# Fitting a helical minibinder to a bleomycin resistance protein

A binder for this site on the bleomycin resistance protein from Alphaproteobacteria had to cover aromatic and aliphatic side chains interspersed with polar groups. Burying nonpolar surface is generally favorable, but burying a polar group without a partner carries a cost. The starting minibinder, a helical chain of 70 residues, faced this mixed surface with its first and third helices.

Target sequence: MPDDVEPEAVAARLTAAHPQLFTTDMTRSCTFFTQQLGFSIGFLHGDPPFYGQVTRDGICLNLRHVDAMPFTGNIRETDHLLSAYVVVSDVEALYAECRARGAGLHQPLTTQPWDTRDFVVRDPDGNLILFASG

Starting binder: DEELRRFRAKLERLIEKAREFIESVEDPTIKRALEEAVEIYANRLEKTDDAQQLRSYRAGFQQALWQLAR

Predicted starting complex, target first:
Amino acid sequence: MPDDVEPEAVAARLTAAHPQLFTTDMTRSCTFFTQQLGFSIGFLHGDPPFYGQVTRDGICLNLRHVDAMPFTGNIRETDHLLSAYVVVSDVEALYAECRARGAGLHQPLTTQPWDTRDFVVRDPDGNLILFASG
Amino acid sequence: DEELRRFRAKLERLIEKAREFIESVEDPTIKRALEEAVEIYANRLEKTDDAQQLRSYRAGFQQALWQLAR
Repeated sequence: MPDDVEPEAVAARLTAAHPQLFTTDMTRSCTFFTQQLGFSIGFLHGDPPFYGQVTRDGICLNLRHVDAMPFTGNIRETDHLLSAYVVVSDVEALYAECRARGAGLHQPLTTQPWDTRDFVVRDPDGNLILFASG
Repeated sequence: DEELRRFRAKLERLIEKAREFIESVEDPTIKRALEEAVEIYANRLEKTDDAQQLRSYRAGFQQALWQLAR
């Protein structure tokens, strides 16, 4: 008779993952995320800062200073390489807010052929961040 | 239980819309990749009984559709 009541052991569970974006200018990047995307500074480390975090609504994006971007040529633009994919409770409201704050857009708010909606911003370092309807 | 039904329905609808889109895709390499993605997420829909996991799968499928359709 098989043991149908053996309780399964709960293995360790992953609970979060945070994108890490690269920047050659921490001040410029922090200004973009706070002023144009409505994030807050979570922390900054170093003097001058070389690592930090911006946060909004419990979403964390990490910022890492680099002397030069670790990408060949213009590959992020030509191959549409996303640095982060963010799901939003109300993507239309966020889009309007970002427009009012003057955020630069890589893709305007678009209804995709599979009937979801998203927009893509480009930060000053060429990071592409997609915001999508949930 | 209402949350589970809601996210299940949202993933079902996304799969349905993706299949409709795929019918119009002309590039056979892109079409095949999209069909494989649909198969993966349809299987996940069947095997998943957790609302948060279904929510996460739907977000992942949206991202895959966006990336593959480029």

All structures and binding outcomes were computed from modelled interfaces, not measured. Each design was made from, and compared with, the best one so far, called the reference. Residues numbered up to 70 belong to the binder; every higher number here belongs to the target.

## 1. Positions 17, 21, 63 and 65

The first design changed K to V at position 17, F to L at 21, Q to I at 63 and L to F at 65. In helix 1, K17 had rested against target W114 and D115, and F21 against P113 and W114. In helix 3, Q63 had met Y85 through packing and a backbone hydrogen bond, while L65 touched W114.

By the model, this design was far less likely to bind, and it was discarded. No reliable binding geometry emerged. Reshaping several neighbors of W114 at once may have spoiled the fit.

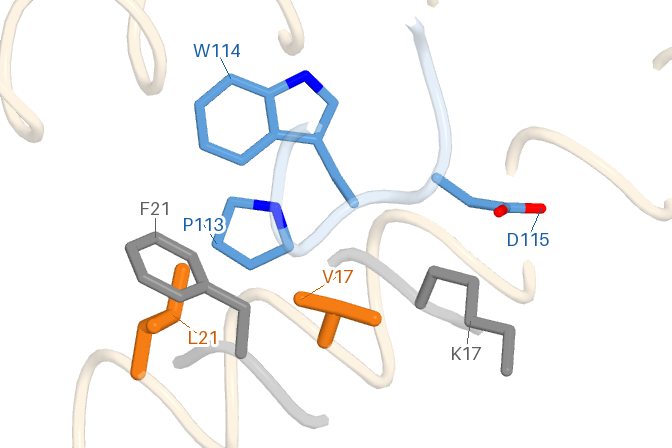
K to V at 17 and F to L at 21 near target P113, W114 and D115, with old side chains gray, new ones orange and target residues blue. Throughout, dashed lines are the polar contacts of just the one model drawn; the text goes by what most predictions agree on, which may be fewer bonds.

## 2. Position 70

R to Y at position 70 replaced a terminal residue that lay against target H80 and hydrogen-bonded to Q107.

The predicted chance of binding hardly moved, so the reference stayed. Y70 kept both interactions and added packing and a hydrogen bond with Q112, while binder W66 reached W114. Extra contacts at a potentially mobile chain end were perhaps worth little.

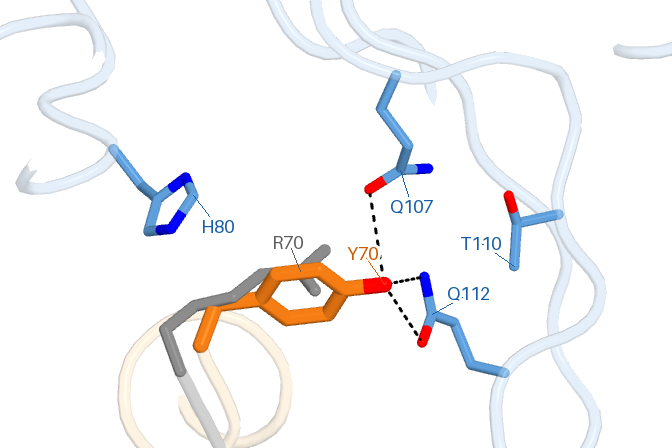
R to Y at 70, with target H80, Q107 and Q112.

## 3. Positions 14, 62, 65 and 66

This design combined L to H at position 14, Q to M at 62, L to T at 65 and W to L at 66. Both leucines had touched target W114. Q62 had contacted T116 and hydrogen-bonded to the S133 backbone. W66 had lain against H80, L82, V120 and L130, with a hydrogen bond to Q107.

Binding became much less likely in the model, which could not place the binder with confidence, and the changes were dropped. Losing the broad indole and making the surroundings of W114 more polar were both plausible causes.

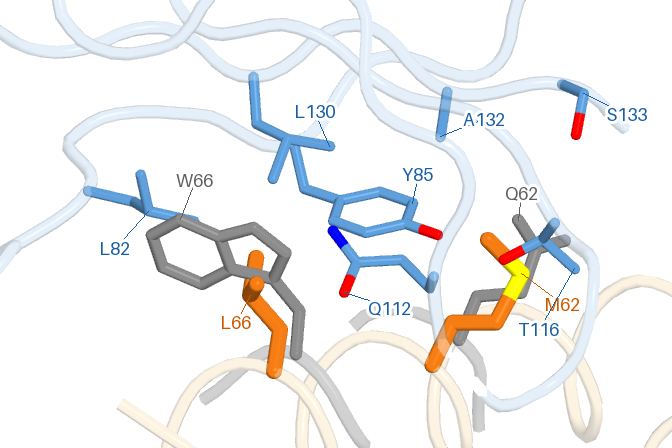
W to L at 66 and Q to M at 62, with target L82, T116, L130 and S133.

## 4. Position 69

A to P at position 69 altered a small contact with target W114 at the end of helix 3.

The model rated binding about equally likely, leaving the reference in place. P69 had no stable target contact, and Q63 lost its backbone hydrogen bond to Y85, but W66 gained W114. Proline usually disrupts helices; this near the terminus, there was probably little left to disrupt.

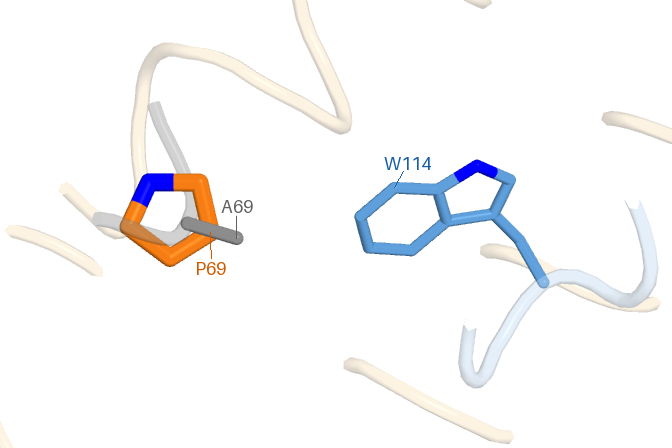
A to P at 69, beside target W114.

## 5. Positions 17, 18 and 58

Next came K to Q at position 17, A to M at 18 and R to I at 58. K17 had contacted target W114 and D115, A18 had only grazed W114, and R58 had hydrogen-bonded to the G134 backbone.

The design was less likely to bind, by the model, and was set aside. Q17 preserved its contacts, M18 met W114 and Q62 gained a hydrogen bond to T116. However, I58 disengaged, and the hydrogen bonds from Q63 to Y85 and R70 to Q107 disappeared. Removing positive charges near acidic D115 and the end of the target sequence may have contributed.

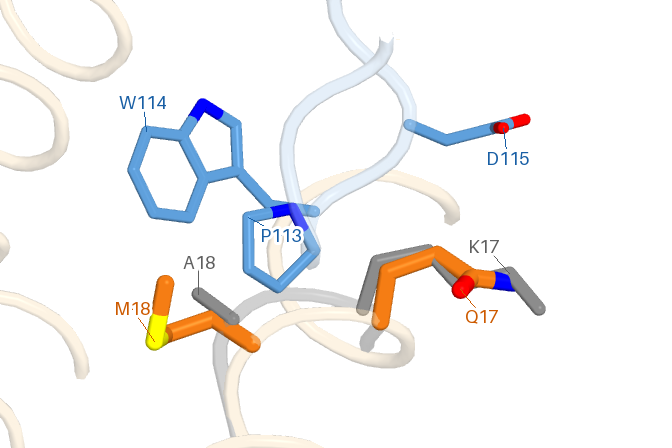
K to Q at 17 and A to M at 18, near target P113, W114 and D115.

## 6. Position 67

Q to D at position 67 shortened a side chain that hydrogen-bonded to the backbone of target H80.

Predicted binding was essentially unchanged, and the reference was kept. D67 merely brushed L82, suggesting that the original hydrogen bond contributed little.

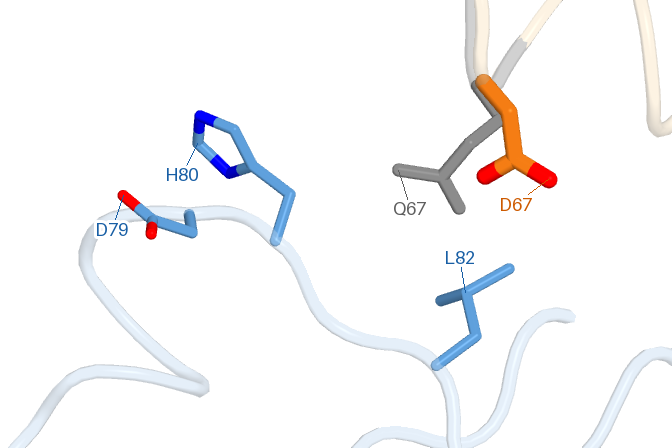
Q to D at 67, with target D79, H80 and L82.

## 7. Positions 10, 14 and 67

The changes were K to V at position 10, L to F at 14 and Q to E at 67. K10 had skimmed target G134, L14 had touched W114, and Q67 had bonded to the H80 backbone.

The model found binding neither more nor less likely, so none was retained. F14 reached T116 as well as W114, V10 had no lasting contact, and E67 only grazed H80 and L82. Q62 gained a hydrogen bond to Y85 as Q63 lost its own. Small gains and losses may have cancelled.

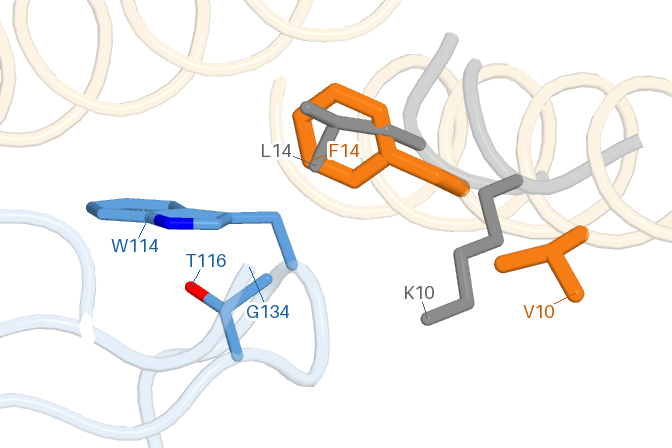
L to F at 14 and K to V at 10, with target W114, T116 and G134.

## 8. Positions 17, 21, 62 and 63

This design carried K to R at position 17, F to I at 21, Q to Y at 62 and Q to L at 63. The helix 1 pair had covered target P113, W114 and D115; the glutamines had engaged T116, S133 and Y85.

Its modelled likelihood of binding roughly matched that of the reference, which stood. R17, I21 and L63 kept their packing partners. Y62 lay against Y85, W114, D118 and A132 and hydrogen-bonded to W114, T116 and D118. R58 and W66 also gained contacts, although W66 lost its bond to Q107. The cost of stripping water from polar groups may have offset this richer network.

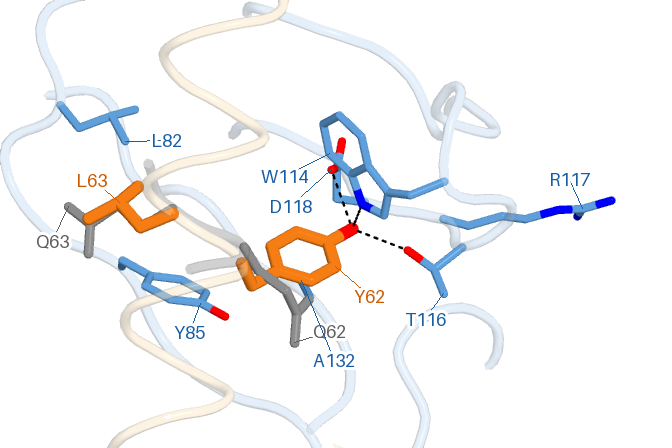
Q to Y at 62 and Q to L at 63, with target Y85, W114, T116 and D118.

## 9. Positions 14, 63 and 69

Aromatic rings were introduced by L to W at position 14, Q to F at 63 and A to W at 69. L14 and A69 had touched target W114, and Q63 had engaged Y85.

The predicted chance of binding fell, and the design was dropped. W14 left W114 for D115, T116 and G134. F63 met L82 and Y85, W69 met P113 and W114, and binder A59 engaged Y85. The added bulk may have shifted the helices out of their preferred fit.

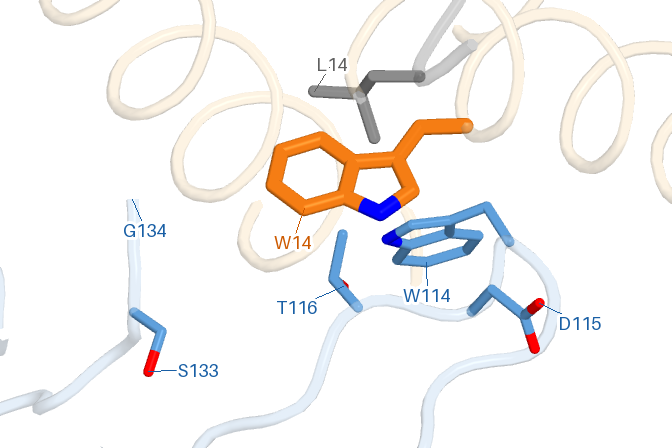
L to W at 14, with target W114, D115, T116 and G134.

## 10. Position 62

Q to M at position 62 was now made alone. The glutamine had rested on target T116 and hydrogen-bonded to the S133 backbone.

By the model, this design was more likely to bind, and it became the reference. M62 kept the T116 contact without the hydrogen bond. A flexible nonpolar side chain was probably easier to bury here than an amide. The same change had appeared in design 3, whose decline therefore likely arose from its other changes.

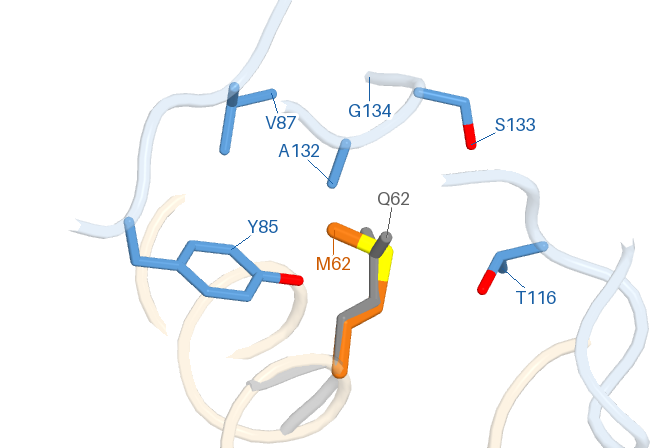
Q to M at 62, with target Y85, V87, T116 and S133.

## 11. Positions 14, 17, 21 and 63

With M62 in place, the changes were L to F at position 14, K to Y at 17, F to W at 21 and Q to L at 63. The helix 1 residues had all touched target W114, with K17 also on D115 and F21 on P113. Q63 had rested on Y85.

The model judged binding far less likely, and the reference held. All those contacts survived, F14 added T116, and binder R58 and A59 gained interactions with S133 and Y85, respectively. The contacts did not explain the decline, though crowding among the large rings was possible.

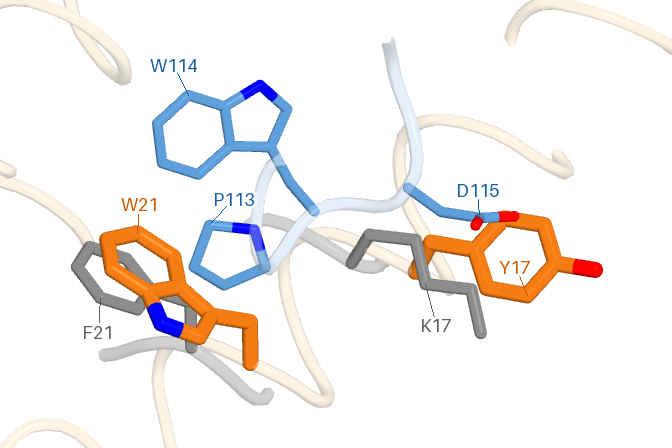
K to Y at 17 and F to W at 21, with target P113, W114 and D115.

## 12. Positions 16, 21, 23 and 69

This design joined E to R at position 16, F to Y at 21, E to A at 23 and A to S at 69. Neither glutamate had a persistent target contact. F21 had touched target P113 and W114, and A69 had touched W114.

Binding was predicted to be more likely, making this the new reference. Y21 and S69 kept the same partners, R16 and A23 stayed clear of the target, and W66 gained W114. Less negative charge on helix 1 might have suited the region around D115, but no single change could be credited.

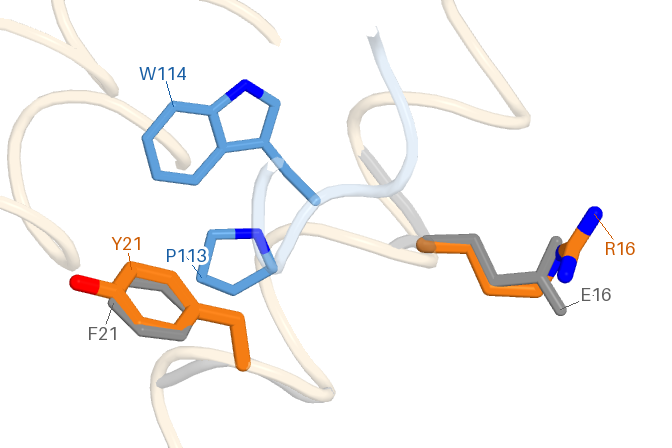
F to Y at 21 and E to R at 16, with target P113 and W114.

## 13. Positions 13, 65 and 66

The changes here were R to H at position 13, L to K at 65 and W to F at 66. In the reference, R13 formed a salt bridge with target D115, and L65 touched W114. W66 spanned H80, L82, W114, V120 and L130 and bonded to Q107.

The modelled likelihood of binding dropped sharply, and the design was rejected. No dependable complex was predicted. Possible causes included losing the salt bridge, placing a charge against W114, and trading indole for a smaller ring with no hydrogen-bond donor.

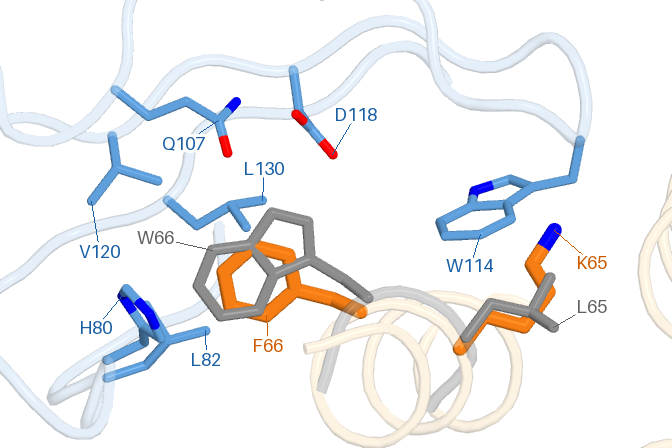
W to F at 66 and L to K at 65, with target H80, Q107, W114 and L130.

## 14. Positions 18, 58 and 70

A to L at position 18 accompanied R to E at 58 and R to V at 70. A18 had grazed target W114, R58 had bonded to the G134 backbone, and R70 had engaged H80 and Q107.

This combination was much less likely to bind, by the model, and was not kept. L18 met W114, but K17 and W66 lost it, suggesting that the leucine intruded. E58 scarcely reached G134, V70 retained only H80, and Q63 lost its backbone bond to Y85. Glutamate also could not replace arginine as a hydrogen-bond donor.

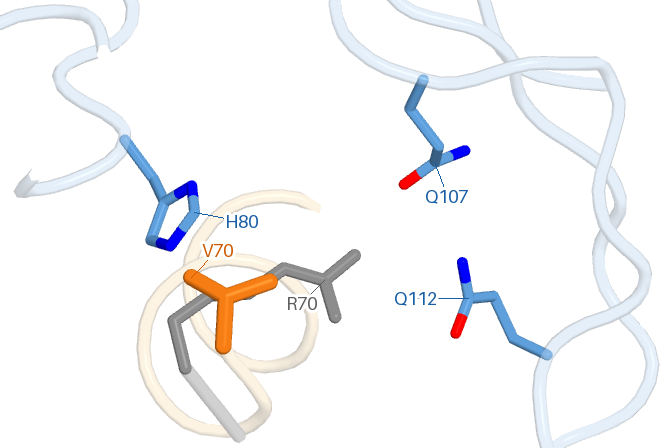
R to V at 70, with target H80, Q107 and Q112.

## 15. Positions 10, 13, 58 and 63

This design changed K to E at position 10, R to Q at 13, R to K at 58 and Q to N at 63. K10 had brushed target G134, R13 had paired with D115, R58 had bonded to the G134 backbone, and Q63 had engaged Y85.

The model considered binding less likely, so the reference remained. K58 and N63 preserved their interactions, whereas E10 and Q13 had no stable contacts and R70 lost its bond to Q107. The missing salt bridge and reduced positive charge offered a plausible explanation.

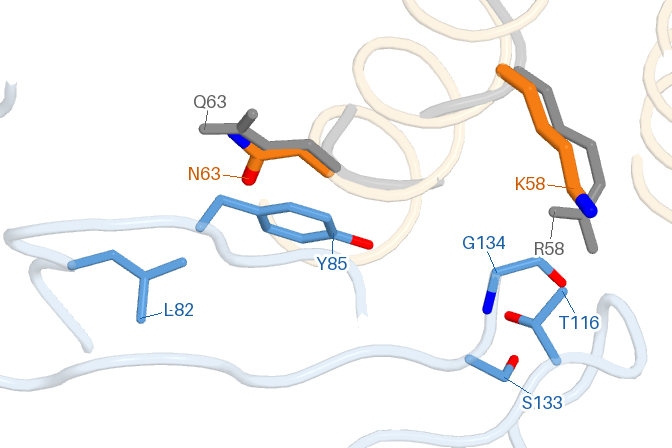
Q to N at 63 and R to K at 58, with target Y85, S133 and G134.

## 16. Position 21

Y to F at position 21 removed the hydroxyl from the ring lying against target P113 and W114.

Binding was about as likely as before in the model, and Y21 stayed. F21 kept both contacts, although R70 lost its bond to Q107. The hydroxyl therefore seemed unlikely to explain the gain in design 12.

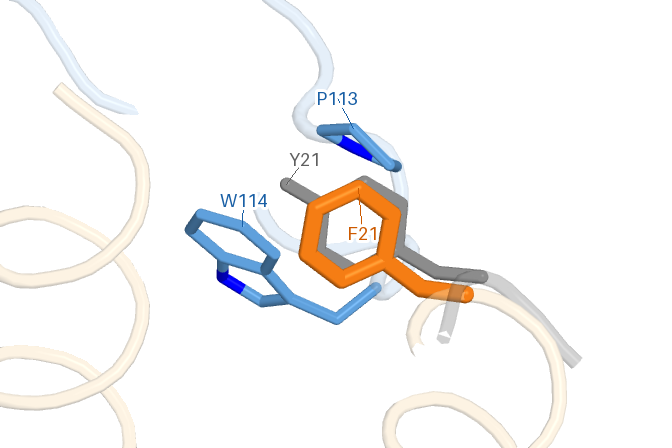
Y to F at 21, beside target P113 and W114.

## 17. Positions 15, 30 and 70

I to V at position 15 was combined with I to K at 30, in helix 2, and R to Q at 70. Neither isoleucine had steadily touched the target; R70 had rested on target H80 and bonded to Q107.

The model rated this design more likely to bind, and it became the reference. Q70 kept only the H80 contact, while V15 and K30 remained off the interface. The contacts did not account for the gain, which might have reflected the binder's own packing or charge.

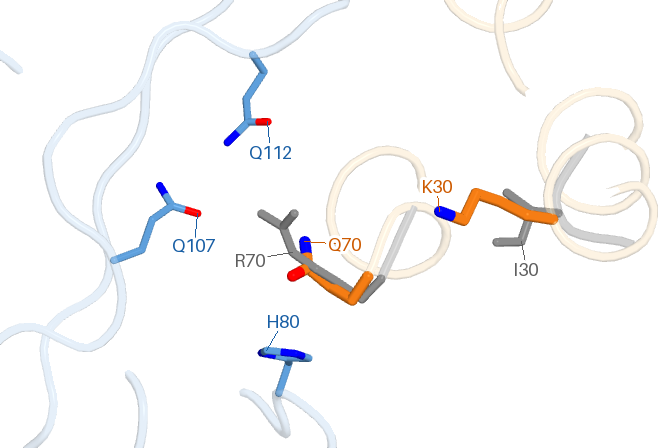
R to Q at 70 and I to K at 30, with target H80, Q107 and Q112.

## What the predictions favored

Design 17 was the best overall, combining the changes from designs 10, 12 and 17. By the model, it was far more likely to bind than the starting design, and its interface was predicted with confidence.

Final binder: DEELRRFRAKLERLVRKAREYIASVEDPTKKRALEEAVEIYANRLEKTDDAQQLRSYRAGFMQALWQLSQ

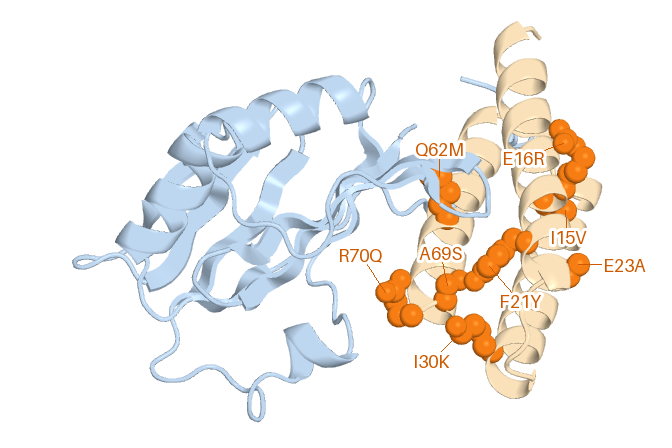
The final complex, with the target pale blue, the binder pale orange and side chains that differ from the start as orange spheres.

The predictions favored surrounding target W114 with a moderately sized nonpolar residue at binder position 14, the long side chain of K17, a Y or F ring at 21, L65 and a small residue at 69. W66 bridged this patch to H80, L82, V120 and L130 while hydrogen-bonding to Q107. Every design that replaced L65 or W66 was far less likely to bind, although neither was changed alone.

Methionine at 62, against target T116, was the only single change shown to improve predicted binding. Around it, the predictions favored positive side chains at 13 and 17 near D115, a donor such as R58 for the G134 backbone, and Q63 against Y85, though this evidence came from combined changes. Positions 67 and 70 tolerated the loss of their hydrogen bonds.

The combinations to avoid, by the model, were those that crowded W114 with several large rings, enlarged A18, or removed positive charge facing D115 and G134. This target appeared to reward close nonpolar fit with well-placed charges at its edge, more than additional contacts as such.